# Substitutions in a minibinder against a Diabrotica transporter

A methionine on an exposed β-strand marked the binding site on the target, multidrug resistance-associated protein 4-like from Diabrotica. An 83-residue minibinder paired its first strand with this target strand, flanked by its own second strand and first helix.

Target sequence: MRFANFTLITIAHRLQTIMQTDKVLLMDNGYLVECDHPYRLILKRGKFYDLVQQTGDATAAHLEDMAYKHFTQHHS

Starting binder: SPSVKIIVAVPMRGGKLGVVVLEPEPEEKISEEELERIIEEIAEIVRELYKEYGDSEEFRKEFMRKLRELARKYNLRVEEIKQ

Co-folded model of the target and the binder:
């Protein structure tokens, strides 16, 4: 589990960067599976949402809040 | 305010997440038509390279090369978020 813990921390840091953007292209197995604002992707509860949930409840809530704040800053 | 930042997120083996940021130069705009073309070109690059290389080191190297070429075509800045 050493690599799993390191990978989760690395994923959380990268997700913080993603939450501060306008459009996320999520690729999986050679296909574009989702393409939208990160907050809207979280609301859809699809693959991107699943990635966010893998960070754990507290971290996932923080990441969602970041995405929400960025979304509302650009929604006027 | 800055124009659209495009993030390409690629789940990778070992539970890693590859992340590349594409964004226009300051004061440049990407039209909706250009954005759609960029997205379609990225999706095609991923499909083509995955078909040839699968989830491999060669895929990642070629993907970054192709993304940098695409970025030059559309006058975008590219930042790869490293581990």
């Amino acid at each position: 589990m050493r690599f799993a813990n390191f990978t989760l921390i690395t994923i959380a840091h990268r997700l913080q960067t993603i939450m501060q953007t306008d459009k996320v292209l999520l690729m999986d197995n050679g296909y574009l599976v989702e393409c939208d604002h990160p907050y809207r992707l979280i609301l859809k509860r699809g693959k991107f949402y699943d990635l966010v949930q893998q960070t754990g409840d507290a971290t996932a809530a923080h990441l969602e809040d970041m995405a929400y704040k960025h979304f509302t800053q650009h929604h006027s | 305010s800055p124009s659209v930042k495009i993030i390409v997120a690629v789940p990778m083996r070992g539970g890693k997440l590859g992340v590349v940021v594409l964004e226009p130069e300051p004061e440049e705009k990407i039209s909706e038509e250009e954005l759609e073309r960029i997205i379609e070109e990225i999706a095609e690059i991923v499909r083509e390279l995955y078909k040839e290389y699968g989830d491999s080191e060669e895929f990642r190297k070629e993907f970054m090369r192709k993304l940098r070429e695409l970025a030059r075509k559309y006058n975008l800045r590219v930042e790869e978020i490293k581990q």

Nothing was measured in the laboratory; all structures and effects on binding were computed. Each design was made from, and compared with, the best design up to that point, termed the reference.

## Gly14 to His

Binder Gly14 lay in a loop that only grazed target Thr7. On its replacement with His, predicted binding held about steady. The histidine made the same marginal contact, suggesting that this position lay outside the working interface.

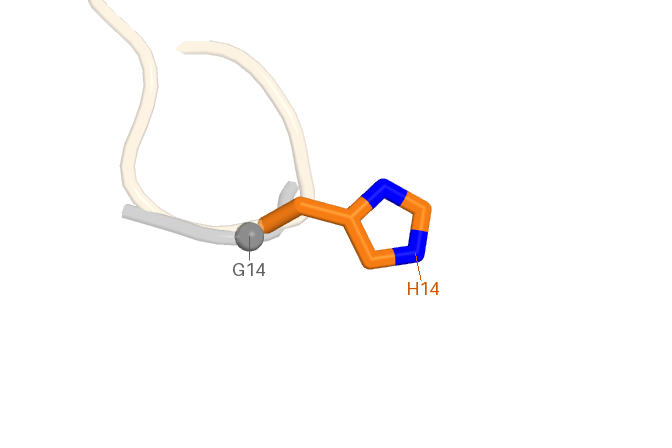
Gly14 to His, with the old residue in gray and the new in orange; target residues, blue in other close-ups, are too distant to be drawn. The close-ups each come from a single predicted structure, whose polar contacts are dashed; only those that persist from model to model count as bonds in the text.

## Val10 to Ala and Leu17 to Lys

Val10, on the binder's first strand, rested against target Met27, while Leu17, on the second, made a backbone hydrogen bond with target Arg14. The double variant was predicted to bind worse. It could not be placed reliably on the target, so no contacts explained the result, although both substitutions removed hydrophobic surface.

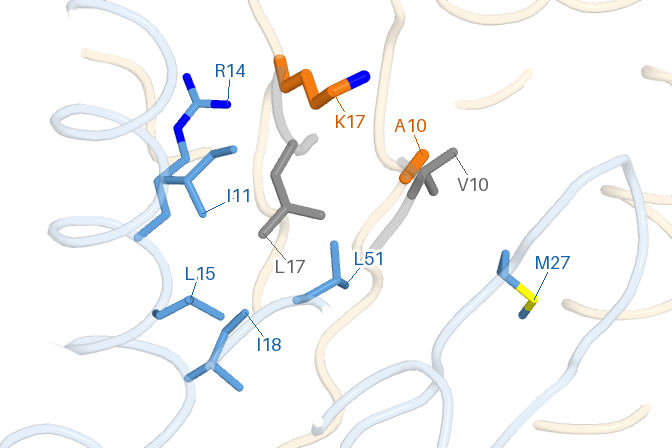
Val10 to Ala and Leu17 to Lys, laid onto the earlier pose near target Arg14, Leu15, Ile18, Met27 and Leu51.

## Ile6 to Val

Binder Ile6, on the first strand, lightly brushed target Lys23 and Leu25. There was reason to expect that Val made binding neither stronger nor weaker. The shorter side chain kept both glancing contacts, so the missing carbon probably contributed little.

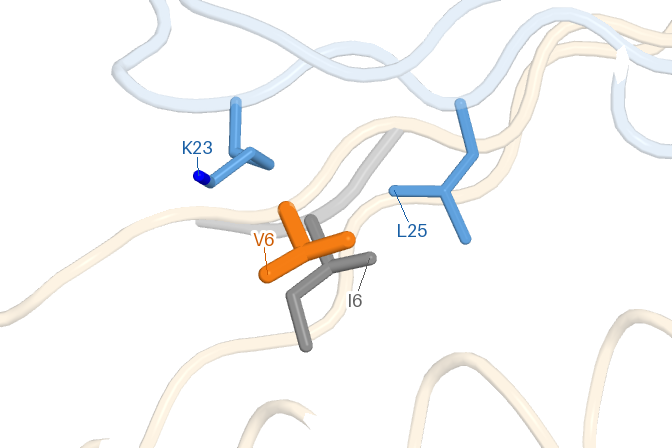
Ile6 to Val beside target Lys23 and Leu25.

## Lys82 to Leu

Lys82, in the binder's terminal loop, formed a backbone hydrogen bond with target Arg14. Our model estimated that Leu left binding essentially unchanged. Only a faint contact with Arg14 remained, implying that neither the bond nor the lysine's charge was essential.

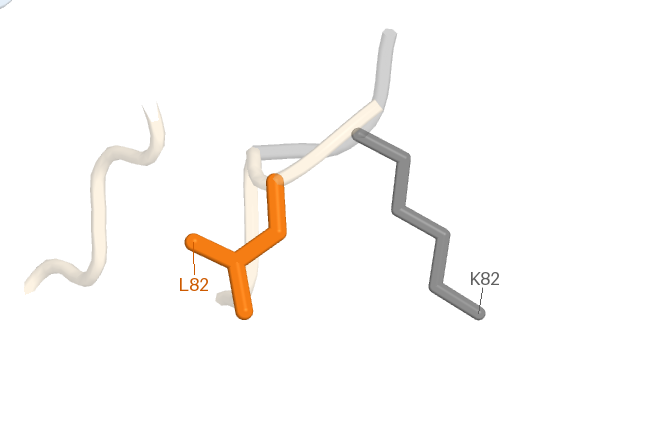
Lys82 to Leu, with the old binder laid onto the new pose and no target residue near enough to draw.

## Tyr50 to Leu

Tyr50, on the binder's first helix, hydrogen-bonded to target Asn29 and covered the turn formed by Asn29 and Gly30. Computation placed the Leu variant below the reference. No trustworthy complex emerged, but a branched aliphatic side chain may cover this turn less well than a flat ring.

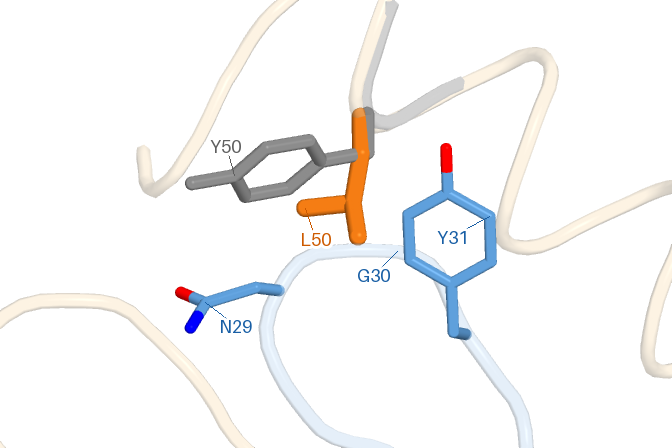
Tyr50 to Leu, laid onto the earlier pose beside target Asn29, Gly30 and Tyr31.

## Lys5 to His and Ile39 to Tyr

Binder Lys5, on the first strand, touched target Thr21 and made backbone hydrogen bonds with Asp22 and Lys23. Binder Ile39, on the first helix, met target Leu25 and Cys35. With both substitutions, predicted affinity fell. The binding geometry was uncertain, and crowding by the tyrosine could not be distinguished from an effect of the histidine.

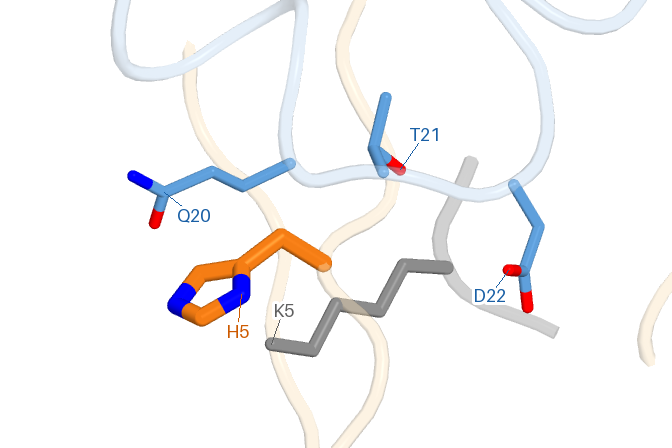
Lys5 to His with target Gln20, Thr21 and Asp22.

## Ala9 to Val and Val46 to Ser

Binder Ala9, on the first strand, paired through its backbone with target Leu25 and Met27. Binder Val46, on the first helix, leaned against target Met27 and Gly30. When both were replaced, predicted binding improved greatly, and this design became the reference.

Val9 preserved the pairing and added hydrophobic contact with target Ile18 and Leu26. Ser46 hydrogen-bonded to the backbone of target Gly30, and neighbouring binder Arg47 now engaged target Gly30 and Tyr31. A small hydroxyl side chain plausibly suited the turn's exposed backbone, although this comparison could not divide the credit between the substitutions.

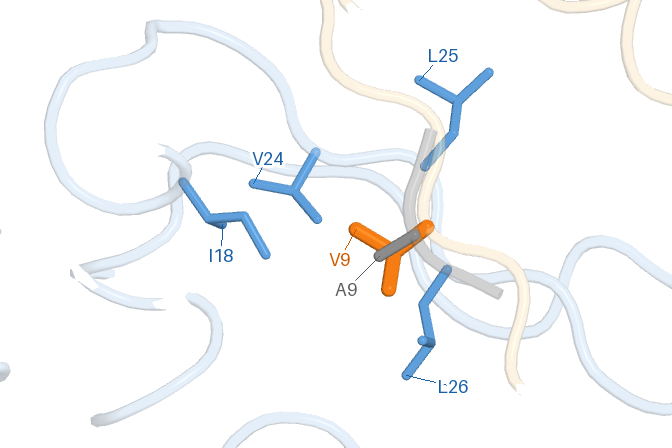
Ala9 to Val among target Ile18, Val24, Leu25 and Leu26.

## Ile7 to Phe and Ile39 to Lys

Binder Ile7, on the first strand, faced target Thr17, Ile18 and Thr21 while pairing with the backbone of Lys23 and Leu25. Binder Ile39 contacted target Lys23, Leu25 and Cys35. The variant was predicted to bind far worse.

Phe7 kept the same partners, but Lys39 retained only Cys35, and binder Lys5 lost hold of target Thr21 and Asp22. The ring may have displaced the start of the strand, or the new charge may have been unwelcome beside target Leu25 and Lys23.

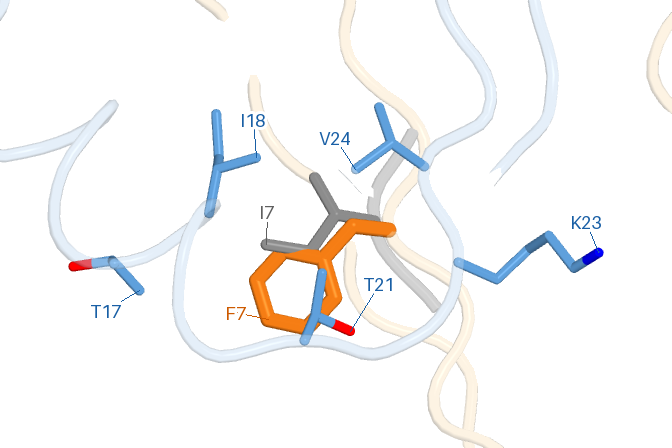
Ile7 to Phe with target Thr17, Ile18, Thr21, Lys23 and Val24.

## Ile7 to Ala

Binder Ile7, set against target Thr17, Ile18 and Thr21, was shortened to Ala. There was reason to expect much stronger binding, and the substitution was carried forward into the new reference.

Ala7 gave up Thr17 but kept the other contacts and the strand pairing. Nearby contacts shifted: binder Ile6 reached target Leu25, and binder Leu17 traded side-chain contact with target Phe3 and Arg14 for Leu15. A methyl group probably let the strand settle more comfortably against the end of the target helix.

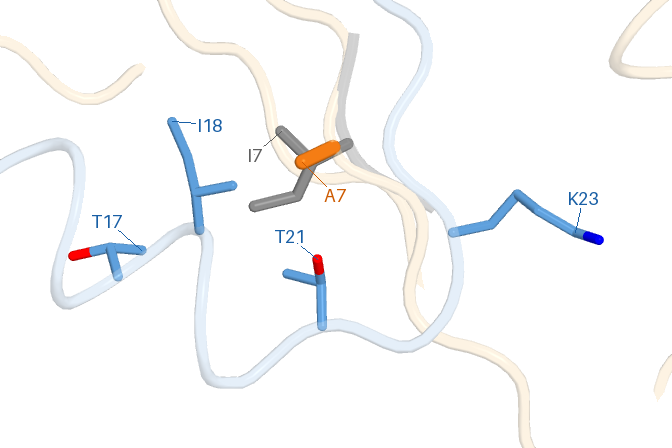
Ile7 to Ala with target Thr17, Ile18, Thr21 and Lys23.

## Leu17 to Lys

Binder Leu17 now lay against target Leu15 and Leu51 and retained its backbone bond with Arg14. Our model estimated that Lys diminished binding. The hydrogen bond survived but the leucine contacts did not, consistent with a charged side chain avoiding a hydrophobic patch.

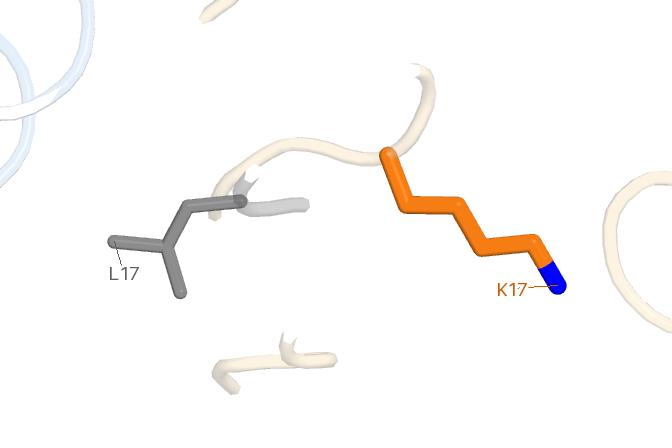
Leu17 to Lys, with the old binder laid onto the new pose and no target residue within drawing distance.

## Pro11 to Arg and Val19 to Ala

Pro11, on the binder's first strand, contacted target Leu26; Val19, on its second, contacted target Arg14 and Ile18. The prediction placed this variant below the reference. Arg11 left Leu26 for target Leu51 and gained a backbone bond with Met27, while Ala19 kept only Ile18. The new interactions apparently did not repay the lost packing, but neither substitution was tested alone.

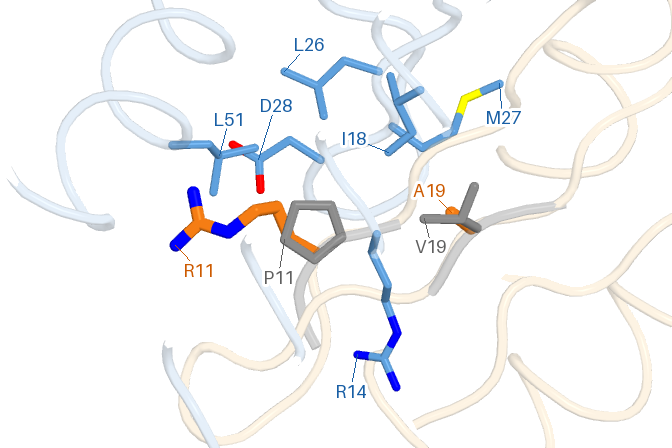
Pro11 to Arg and Val19 to Ala with target Arg14, Ile18, Leu26, Met27, Asp28 and Leu51.

## Val9 to Phe

Binder Val9 sat among target Ile18, Val24 and Leu26. With Phe, modelled affinity fell sharply. The ring reached further, to target Phe48 and Leu51, but the backbone bond with Met27 disappeared, as did the contact between binder Leu17 and target Leu15. The added bulk probably pried the paired strands apart.

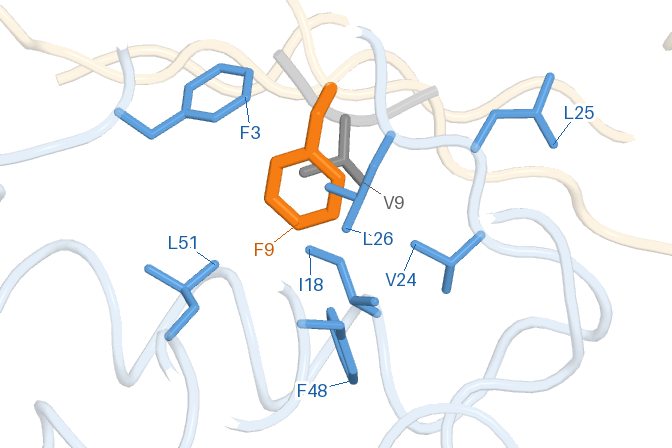
Val9 to Phe amid target residues including Ile18, Val24, Leu26, Phe48 and Leu51.

## Leu17 to Ile

Binder Leu17, adjoining target Leu15 and Leu51, was exchanged for its isomer. Predicted binding held at about the same level. Ile17 preserved these contacts and the backbone bond with target Arg14, against which it also rested. Hydrophobic character seemed to matter more here than branching.

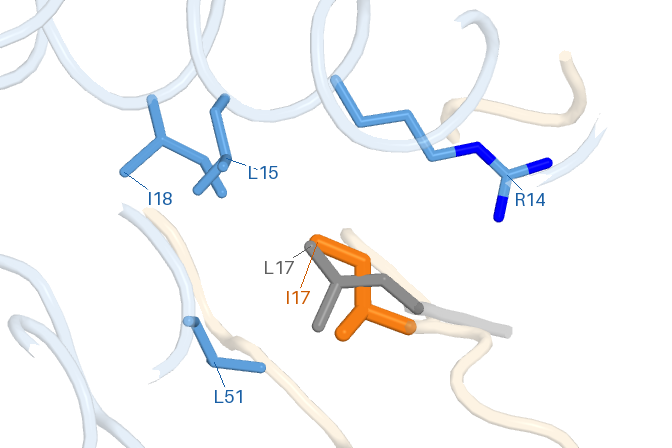
Leu17 to Ile with target Arg14, Leu15, Ile18 and Leu51.

## Val9 to Ala

Binder Val9, in contact with target Ile18, Val24 and Leu26, was returned to Ala. The variant was expected to bind about equally well, and the reference kept Val. Ala9 maintained the strand pairing, with its side chain touching only Leu26. This pointed to Ser46 as the likelier source of the earlier joint gain, although position 7 had changed in the meantime.

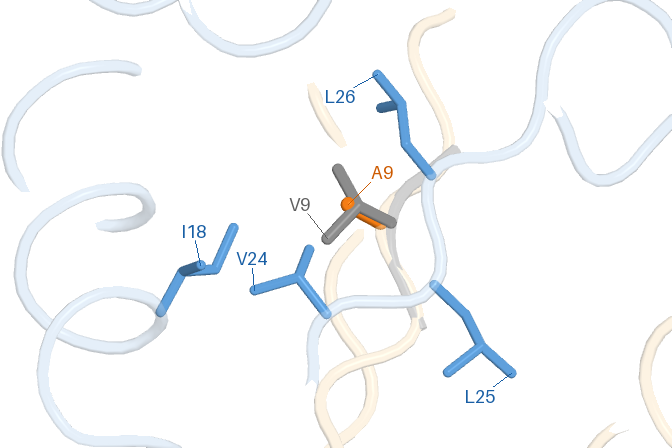
Val9 to Ala with target Ile18, Val24, Leu25 and Leu26.

## Ala7 to Ile and Gln83 to Arg

Binder Ala7 touched target Ile18 and Thr21, and the binder's terminal Gln83 hydrogen-bonded with target His13 and Arg14. There was reason to expect that the pair of substitutions made binding far weaker.

Ile7 regained target Thr17, whereas Arg83 lost the hydrogen bonds and merely skimmed the target helix. Renewed crowding at position 7 would agree with the earlier single substitution, though repulsion between Arg83 and target Arg14 may have contributed.

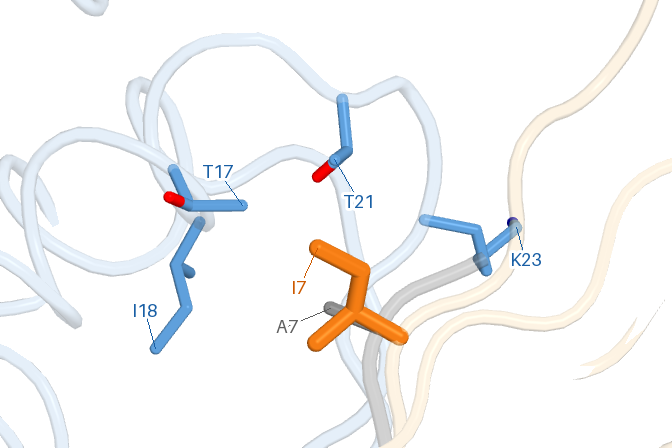
Ala7 to Ile with target Thr17, Ile18, Thr21 and Lys23.

## Tyr50 to Phe and Lys73 to Arg

Binder Tyr50 covered target Asn29 and Gly30 and hydrogen-bonded to the former; Lys73, on the binder's second helix, had no persistent target contact. Our model estimated little change in binding. Phe50 still covered the turn without the hydrogen bond, and Arg73 remained unengaged. Taken with the Leu variant, this suggested that the ring at position 50 mattered more than its hydroxyl.

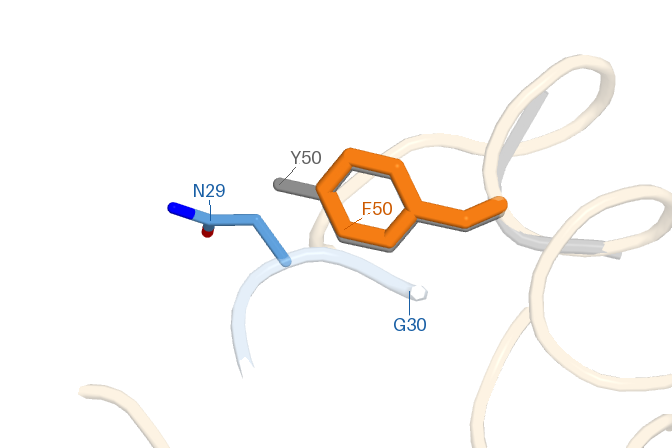
Tyr50 to Phe beside target Asn29 and Gly30.

## What the predictions favored

The best design carried Ile7 to Ala, Ala9 to Val and Val46 to Ser. It was predicted to bind far better than the start, with a confidently modelled interface.

Final binder: SPSVKIAVVVPMRGGKLGVVVLEPEPEEKISEEELERIIEEIAEISRELYKEYGDSEEFRKEFMRKLRELARKYNLRVEEIKQ

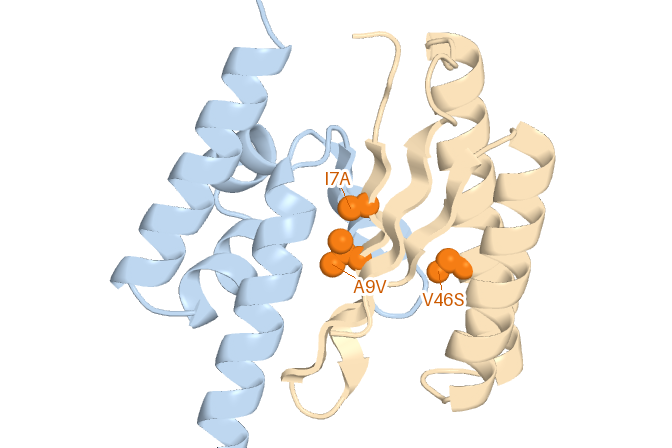
The final complex, with the target in pale blue, the binder in pale orange and side chains that differ from the start as orange spheres.

The predictions favored uninterrupted backbone pairing of binder positions 5, 7 and 9 with the target from Asp22 to Met27, supported by small side chains: Ala at 7 and Ala or Val at 9. They also favored Leu or Ile at binder position 17 against target Leu15 and Leu51, an aromatic ring at 50 over the target turn, and probably Ser at 46 to bond with that turn's backbone.

Bulk at binder positions 7 and 9, Lys at 17 and Leu at 50 were disfavored. Evidence for keeping binder Lys5, Val10, Pro11, Val19, Ile39 and Gln83 was weaker, coming only from paired substitutions. Overall, the models preferred side chains that let the paired strands sit together over larger ones that reached further into the target.